Side-chain changes in a minibinder against a pirin domain protein

The target is a pirin N-terminal domain-containing protein from Alteromonadaceae, and the sequence used may be a single domain of it. The site is a loop rich in aromatic residues, together with a nearby methionine and a few strand residues.

Target sequence: MQIRHAGARGKVNIGWLQSQHSFSFGHYYDANHMGHGPLRVINQDTVQPGGGFAEHGHANMEIISYVLRGGLAHKDSEGNESVIRPGDVQKMTAGTGIRHSEFNHSNSDTVEFLQIWVVPNKKNVAPGYVQQHIPALAEAASELTLIFSEEGRGASLPLYQDADVYAGRLLDNTTWQHELPSSRIGWLQVIEGTALVNGETVAAGDGVAFAPGEQVELSETAGFHALFFDMTAQ

Starting binder, 82 residues: DLRRDIEEWVRENASVLLDAEDDVTVRIAGEEFTAIFNADISVPNGLGSFFLPSVKRNRVYRVDIYLEDGELRASAELFNED

Backbone model:
């Protein structure tokens, strides 16, 4: 496994936006950190009141906003309008093309969120938007919750990629284990708190890349909130 | 100037970048670059964005391909040097 330390991320500060890039994005380039399999963007954004991303276009990308605090207002060219809040699971499928804007919903409070881009395994599908509130994400549990899968199995939402995305908070001093067959790679994104990952300390903002066939063990969790991506190695 | 040569090459050869499924090495004004997808396609009417690291020099351009008044345009910006 390889740890992507929070402090090593690309940094952007332009007044209304503070952003940290786990991978090369925009004007941040690091040849060693272009992505991990189909996972190409993890940006941790803090947006000031009145700030936001004006209307812009995407194609052939699965785009997820995971809101940590505040509210993120979404509006797109397909007629969707919503506010994304903590505990919501949300994805925009760009497909053949979509334009959208994303603004801080509040005139007084900041919004903080992860912007996550996954390369789809099928091009030029119809654009789409899904959003669902998942109460389980608000509370600590003994395991992470499956929030996306290719087939949309169980309570998870569908995703145009061979990826299982887990999210949630773990109880303090919890052990969580996950095995990656030789056909799978993994990425752990730490949002809050600390844990040991295969015996190594991780903290808020850290990412961990797992190679095919690697065992994943979380232990000594404390205030731990994370996303875990179990993805095709191909 | 190299920036202008890159813009002209990209404008004339945009499909080489836009249709590529993997990184592609290109030669512009006698210098080799590896064109790599940049996920940040935020320019108005953008068709694609790419990092253009030089193969032999410690410099990286950002290239954006977009439509302006229905015409294909390219912009290049040196943003990482050494």
């Amino acid at each position: 496994m390889q740890i992507r330390h929070a402090g090593a991320r690309g940094k952007v500060n332009i007044g209304w936006l503070q952003s940290q890039h786990s991978f090369s994005f925009g004007h941040y380039y690091d040849a060693n950190h272009m992505g991990h399999g189909p996972l190409r963007v993890i940006n941790q954004d803090t947006v000031q009141p009145g700030g936001g991303f004006a209307e812009h276009g995407h194609a052939n990308m699965e785009i997820i906003s995971y809101v940590l605090r505040g509210g993120l207002a979404h509006k797109d060219s397909e007629g969707n309008e919503s506010v994304i809040r903590p505990g919501d699971v949300q994805k925009m499928t760009a497909g053949t093309g979509i334009r959208h804007s994303e603004f801080n919903h509040s005139n007084s409070d900041t919004v903080e969120f992860l912007q996550i881009w996954v390369v789809p395994n099928k091009k030029n599908v119809a654009p789409g938007y899904v959003q669902q509130h998942i109460p389980a994400l608000a509370e600590a549990a003994s395991e992470l919750t499956l929030i996306f899968s290719e087939e949309g199995r169980g309570a998870s939402l569908p995703l145009y990629q061979d990826a299982d995305v887990y999210a949630g908070r773990l109880l303090d001093n919890t052990t969580w284990q996950h095995e990656l067959p030789s056909s799978r790679i993994g990425w752990l994104q730490v949002i809050e708190g600390t844990a040991l990952v295969n015996g190594e300390t991780v903290a808020a903002g850290d990412g961990v890349a797992f190679a095919p066939g690697e065992q994943v063990e979380l232990s000594e969790t404390a205030g731990f909130h994370a996303l875990f991506f179990d993805m095709t190695a191909q | 100037d190299l920036r202008r040569d890159i813009e002209e090459w990209v404008r004339e050869n945009a499909s080489v970048l836009l249709d590529a499924e993997d990184d592609v090495t290109v030669r512009i004004a006698g210098e080799e670059f590896t064109a790599i997808f940049n996920a940040d396609i935020s320019v108005p009417n953008g068709l694609g964005s790419f990092f253009l690291p030089s193969v032999k020099r410690n410099r990286v351009y950002r290239v954006d391909i977009y439509l302006e008044d229905g015409e294909l345009r390219a912009s290049a910006e040196l943003f990482n040097e050494d």

On the target, the loop runs Ser24, Phe25, Gly26, His27, Tyr28 and Tyr29, with Met34, Arg40, Val41 and Trp117 completing the site. All structures and binding outcomes here are computed, and none has been checked by experiment. Each mutant is built on the running best, initially the starting binder, and compared with it.

Q: What does I36H, in the binder's second strand, do?

A: Predicted binding is essentially unchanged. Ile36 rests against target Tyr29, and histidine keeps that contact, adds a hydrogen bond to it and reaches target Met34. Binder Arg62 also gains a hydrogen bond to the target's Gly26 backbone. The extra contacts bring no clear benefit, and the change is set aside.

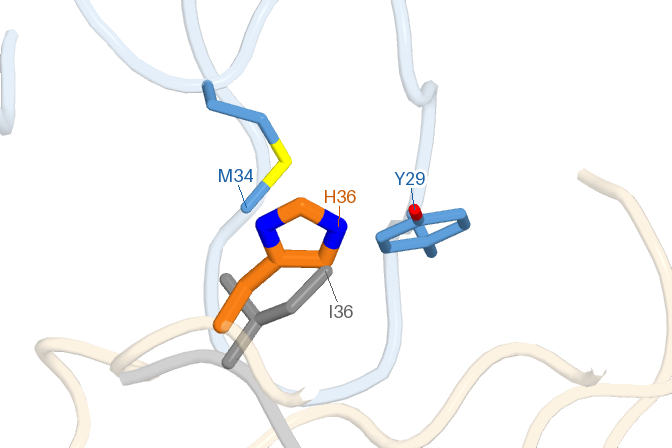
I36H beside target Tyr29 and Met34, with the old side chain gray, the new one orange and target residues blue. Throughout, dashed lines are the polar contacts of just the one model drawn; the text goes by what most predictions agree on, which may be fewer bonds.

Q: How do P53Y and F79Q, in the third and fifth strands, fare together?

A: Computed binding goes down sharply. Binder Pro53 and Phe79 both lie against target Tyr29, and Phe79 also meets target His27. The mutant cannot be placed reliably on the target. Disturbed packing around Tyr29 is a plausible cause, but neither change can be singled out.

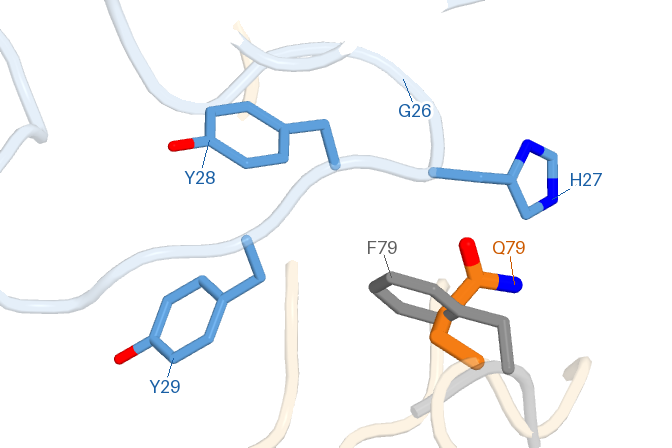
F79Q, laid onto the earlier design's pose, near target His27, Tyr28 and Tyr29.

Q: What follows from F51N in the third strand?

A: Predicted binding is greatly reduced. Binder Phe51 spans target Ser24, Phe25, Tyr28, Tyr29 and Met34, whereas the mutant has no dependable bound model. A small polar amide probably cannot cover this largely hydrophobic patch.

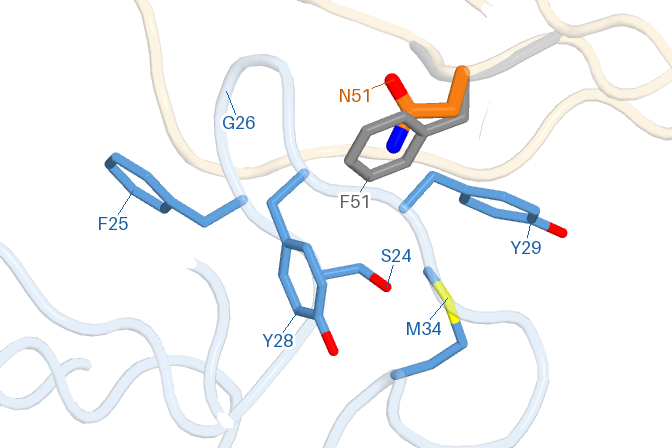
F51N, laid onto the earlier design's pose, among target Phe25, Tyr28, Tyr29 and Met34.

Q: What about N38H, in the loop after the second strand?

A: This change is expected to reduce affinity. Binder Asn38 hydrogen bonds to the backbone of target Gly26, and with histidine the binder's placement becomes uncertain. The ring can form hydrogen bonds too, but may not match the amide's size and geometry.

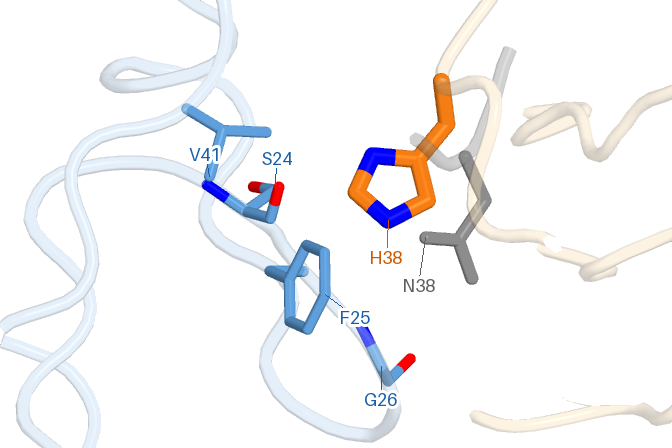
N38H near target Phe25, Gly26 and Val41.

Q: How does N80Q, in the fifth strand, compare?

A: Predicted binding is improved. Asn80 only grazes target Tyr29, while glutamine hydrogen bonds to that residue's backbone. The extra methylene likely brings the amide within reach. Gln80 joins the running best.

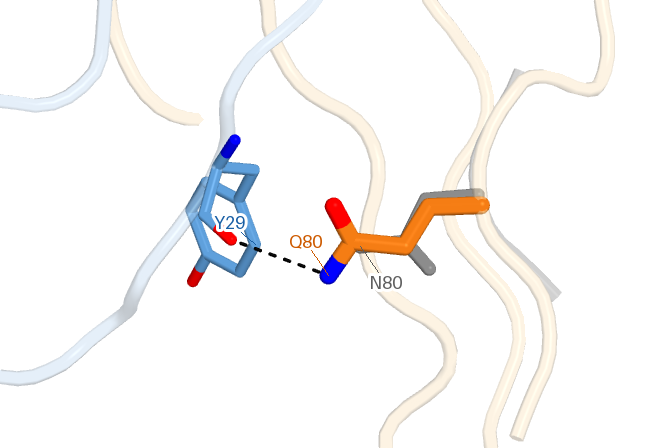
N80Q beside target Tyr29.

Q: What happens with N38L in the binder's loop?

A: Computed binding falls steeply. Leucine is close to asparagine in shape, but its side chain cannot make the hydrogen bond to target Gly26, and no trustworthy complex emerges. Together with the histidine result, this suggests that the position needs a compact polar group.

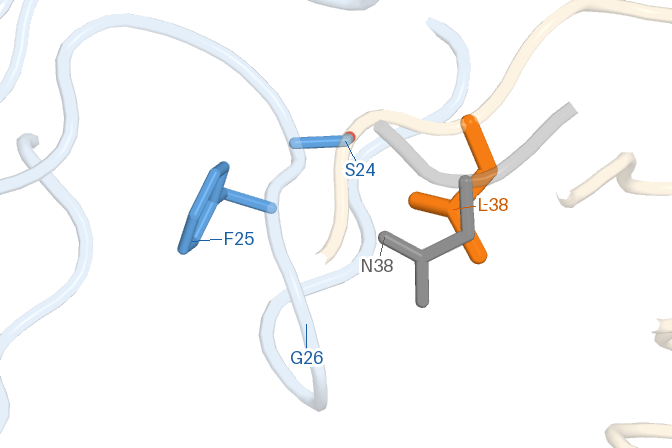
N38L near target Ser24, Phe25 and Gly26.

Q: What does D40Y do in the same loop?

A: It is expected to reduce affinity greatly. Binder Asp40 sits against target Phe25 and Gly26, while the mutant's pose is too uncertain to assign contacts. The large ring may fit poorly so close to the target's backbone.

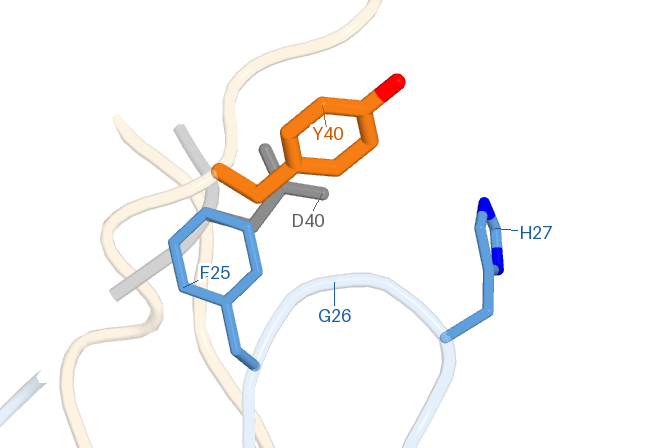
D40Y near target Phe25, Gly26 and His27.

Q: What comes of pairing I36H in the second strand with A39P in the loop?

A: Predicted binding is greatly improved, and both changes enter the running best. His36 again adds a hydrogen bond to target Tyr29 and contact with Met34. Pro39 keeps alanine's contacts with target Phe25 and Trp117 and also reaches Val41.

Proline may fill this hydrophobic spot more fully while stiffening the binder's loop. Since I36H alone made little difference, Pro39 is the likelier source of the gain, but it is not tested alone and the two may cooperate.

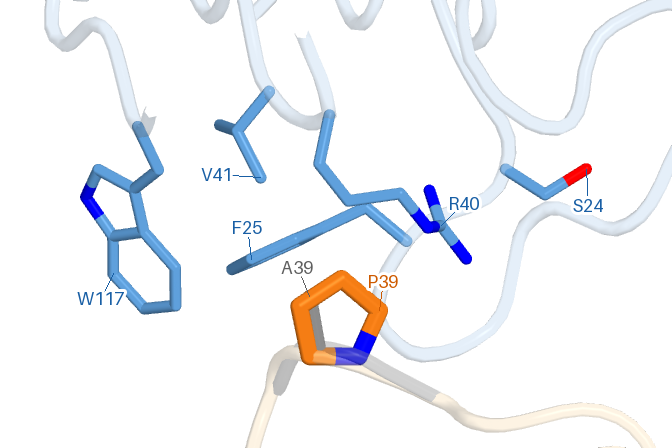
A39P among target Phe25, Arg40, Val41 and Trp117.

Q: How does the loop change D40L fare?

A: Computed binding drops a long way. Leucine touches target Phe25 and Gly26 just as aspartate does, so the contacts do not explain the loss. With tyrosine also disfavored, aspartate's small size, charge or influence on loop shape may be what matters.

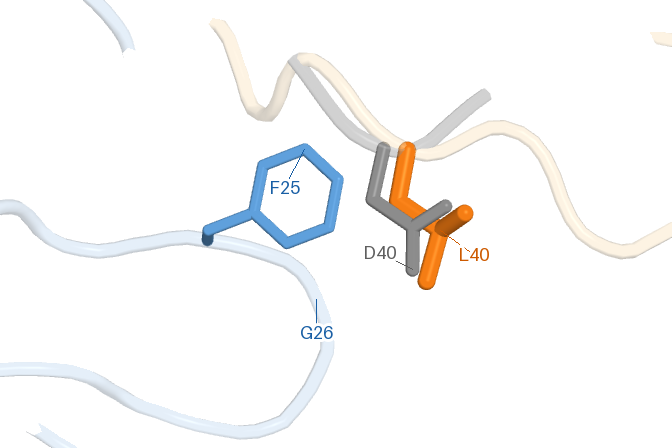
D40L beside target Phe25 and Gly26.

Q: What is the effect of F51I in the third strand?

A: Predicted binding is much reduced. The broad contact of binder Phe51 with the target's aromatic loop and Met34 gives way to an uncertain placement. Isoleucine is hydrophobic yet fares poorly, as asparagine does, so the reach and flat face of the ring appear to be important.

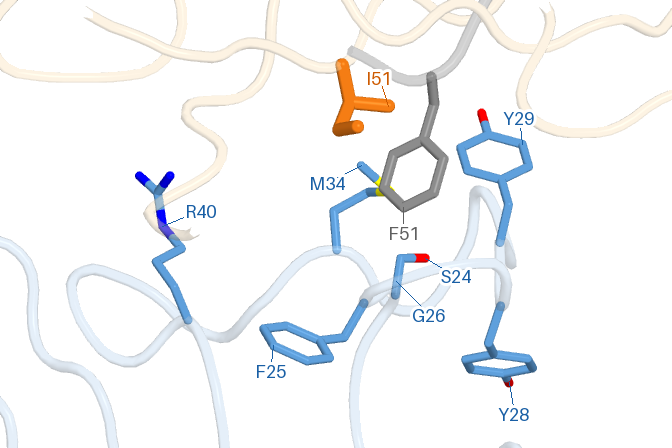
F51I among target Phe25, Tyr28, Tyr29 and Met34.

Q: And V60L, in the fourth strand?

A: Computed binding goes down. Valine and leucine both lie against target Tyr29, so no lost contact accounts for the result. The longer side chain may sit less comfortably among the binder residues surrounding that tyrosine.

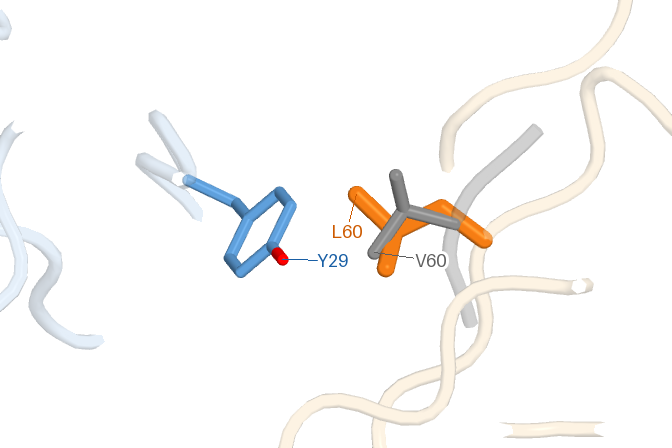
V60L beside target Tyr29.

Q: What does P53D do in the third strand?

A: A large reduction in affinity is predicted. Aspartate keeps proline's contact with target Tyr29 and even adds a hydrogen bond to it. That bond may not repay the cost of partly burying a charge or losing proline's backbone constraint.

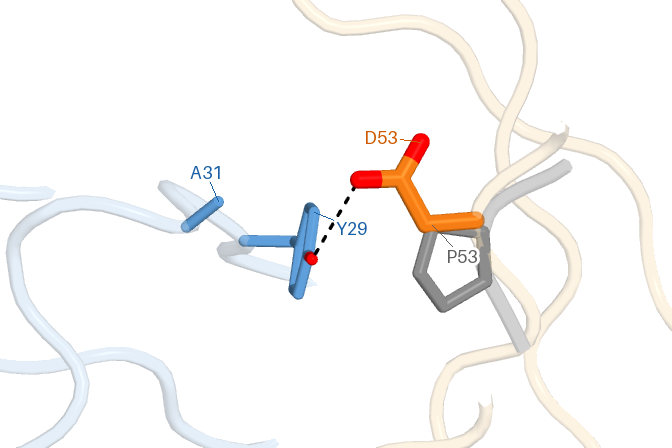
P53D near target Tyr29 and Ala31.

Q: How do H36F and L52F, in the second and third strands, work together?

A: Predicted binding is sharply reduced. Phe36 still touches target Met34 but loses histidine's hydrogen bond and packing with Tyr29. Binder position 52 makes no consistent target contact with either side chain.

Elsewhere, binder Asp40 loses contact with target Phe25, Phe51 with target Tyr28, and Glu77 no longer hydrogen bonds to target His27. Binder Ile41 now meets target His56, and Arg62 bonds to the target's Gly26 backbone. The interface seems to shift, and either change could be responsible.

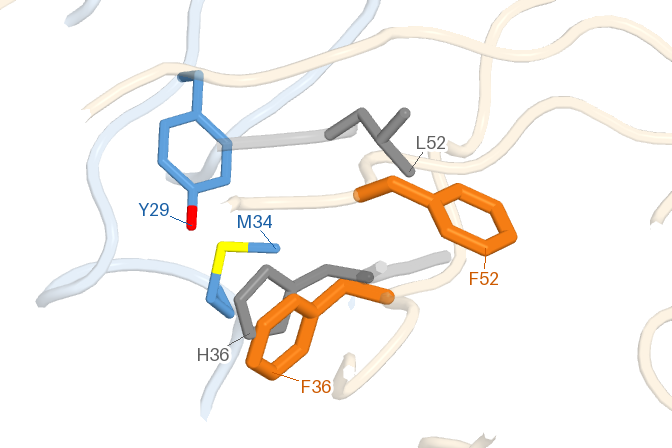
H36F and L52F, with target Tyr29 and Met34.

Q: What results from N38D in the loop with E77D in the fifth strand?

A: The pair is expected to reduce affinity substantially. Asp38 retains a hydrogen bond to the target's Gly26 backbone, but the shorter Asp77 loses glutamate's bond to target His27. Binder Arg62 also parts from His27, and binder Phe51 from target Tyr28. Lost reach at 77, new charge at 38, or both could explain this.

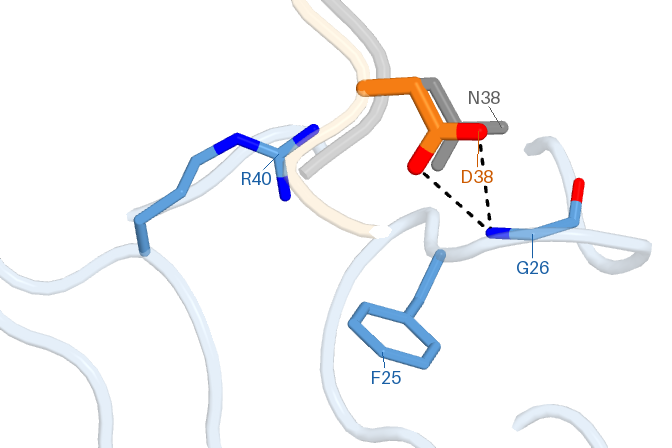
N38D near target Phe25, Gly26 and Arg40.

Q: What does F79I do in the fifth strand?

A: Computed binding goes up, and this mutant becomes the running best. Phe79 touches target His27 and Tyr29, whereas isoleucine keeps only His27. Binder Arg62 gains a hydrogen bond to the target's Gly26 backbone. The smaller hydrophobic side chain may let the target loop settle better, though that same bond also appears in mutants that bring no gain.

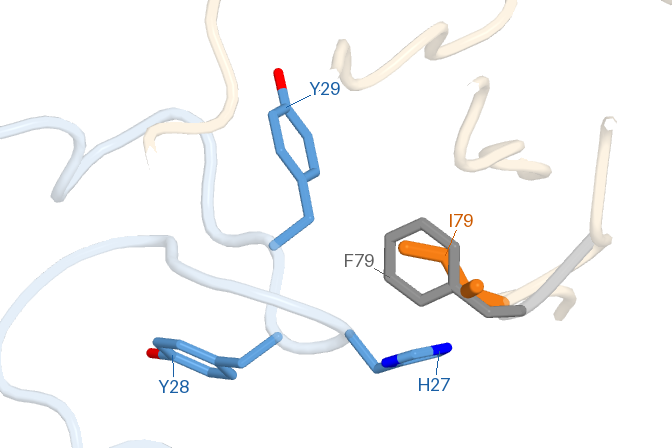
F79I near target His27, Tyr28 and Tyr29.

The best design overall carries I36H, A39P, F79I and N80Q, and its predicted binding is greatly improved over the start.

Final sequence: DLRRDIEEWVRENASVLLDAEDDVTVRIAGEEFTAHFNPDISVPNGLGSFFLPSVKRNRVYRVDIYLEDGELRASAELIQED

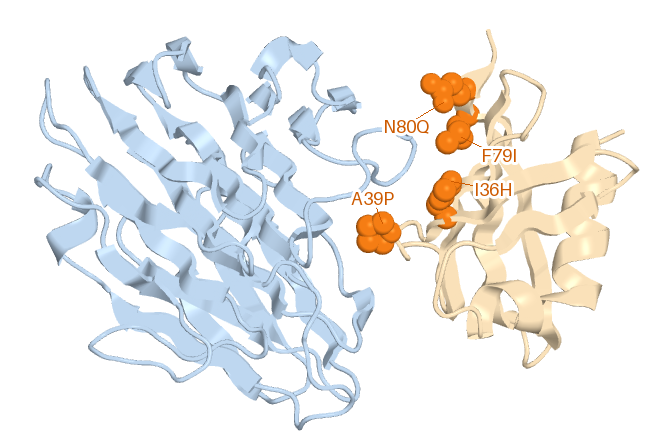
The whole final complex, with the target pale blue, the binder pale orange and side chains that differ from the start as orange spheres.

In this confidently modelled interface, the predictions favor a binder that surrounds the target's aromatic loop. Binder Phe51 supplies a broad ring at the center, while His36, Pro53 and Val60 fit around target Tyr29. Target His27 is held by binder Arg62, the long acidic Glu77 and the aliphatic Ile79. Glutamine is favored at binder position 80, although its hydrogen bond is not among the final contacts.

In the binder's loop, the predictions favor a compact amide at 38 for the target's Gly26 backbone, aspartate at 40, and proline at 39, tested alongside His36, against target Phe25, Arg40, Val41 and Trp117. The backbone of binder Phe37 adds a hydrogen bond to target Arg40. The predictions disfavor losing the ring at 51, larger or hydrophobic replacements at 38 and 40, aspartate at 53 and leucine at 60, even where the contacts survive or a hydrogen bond is added.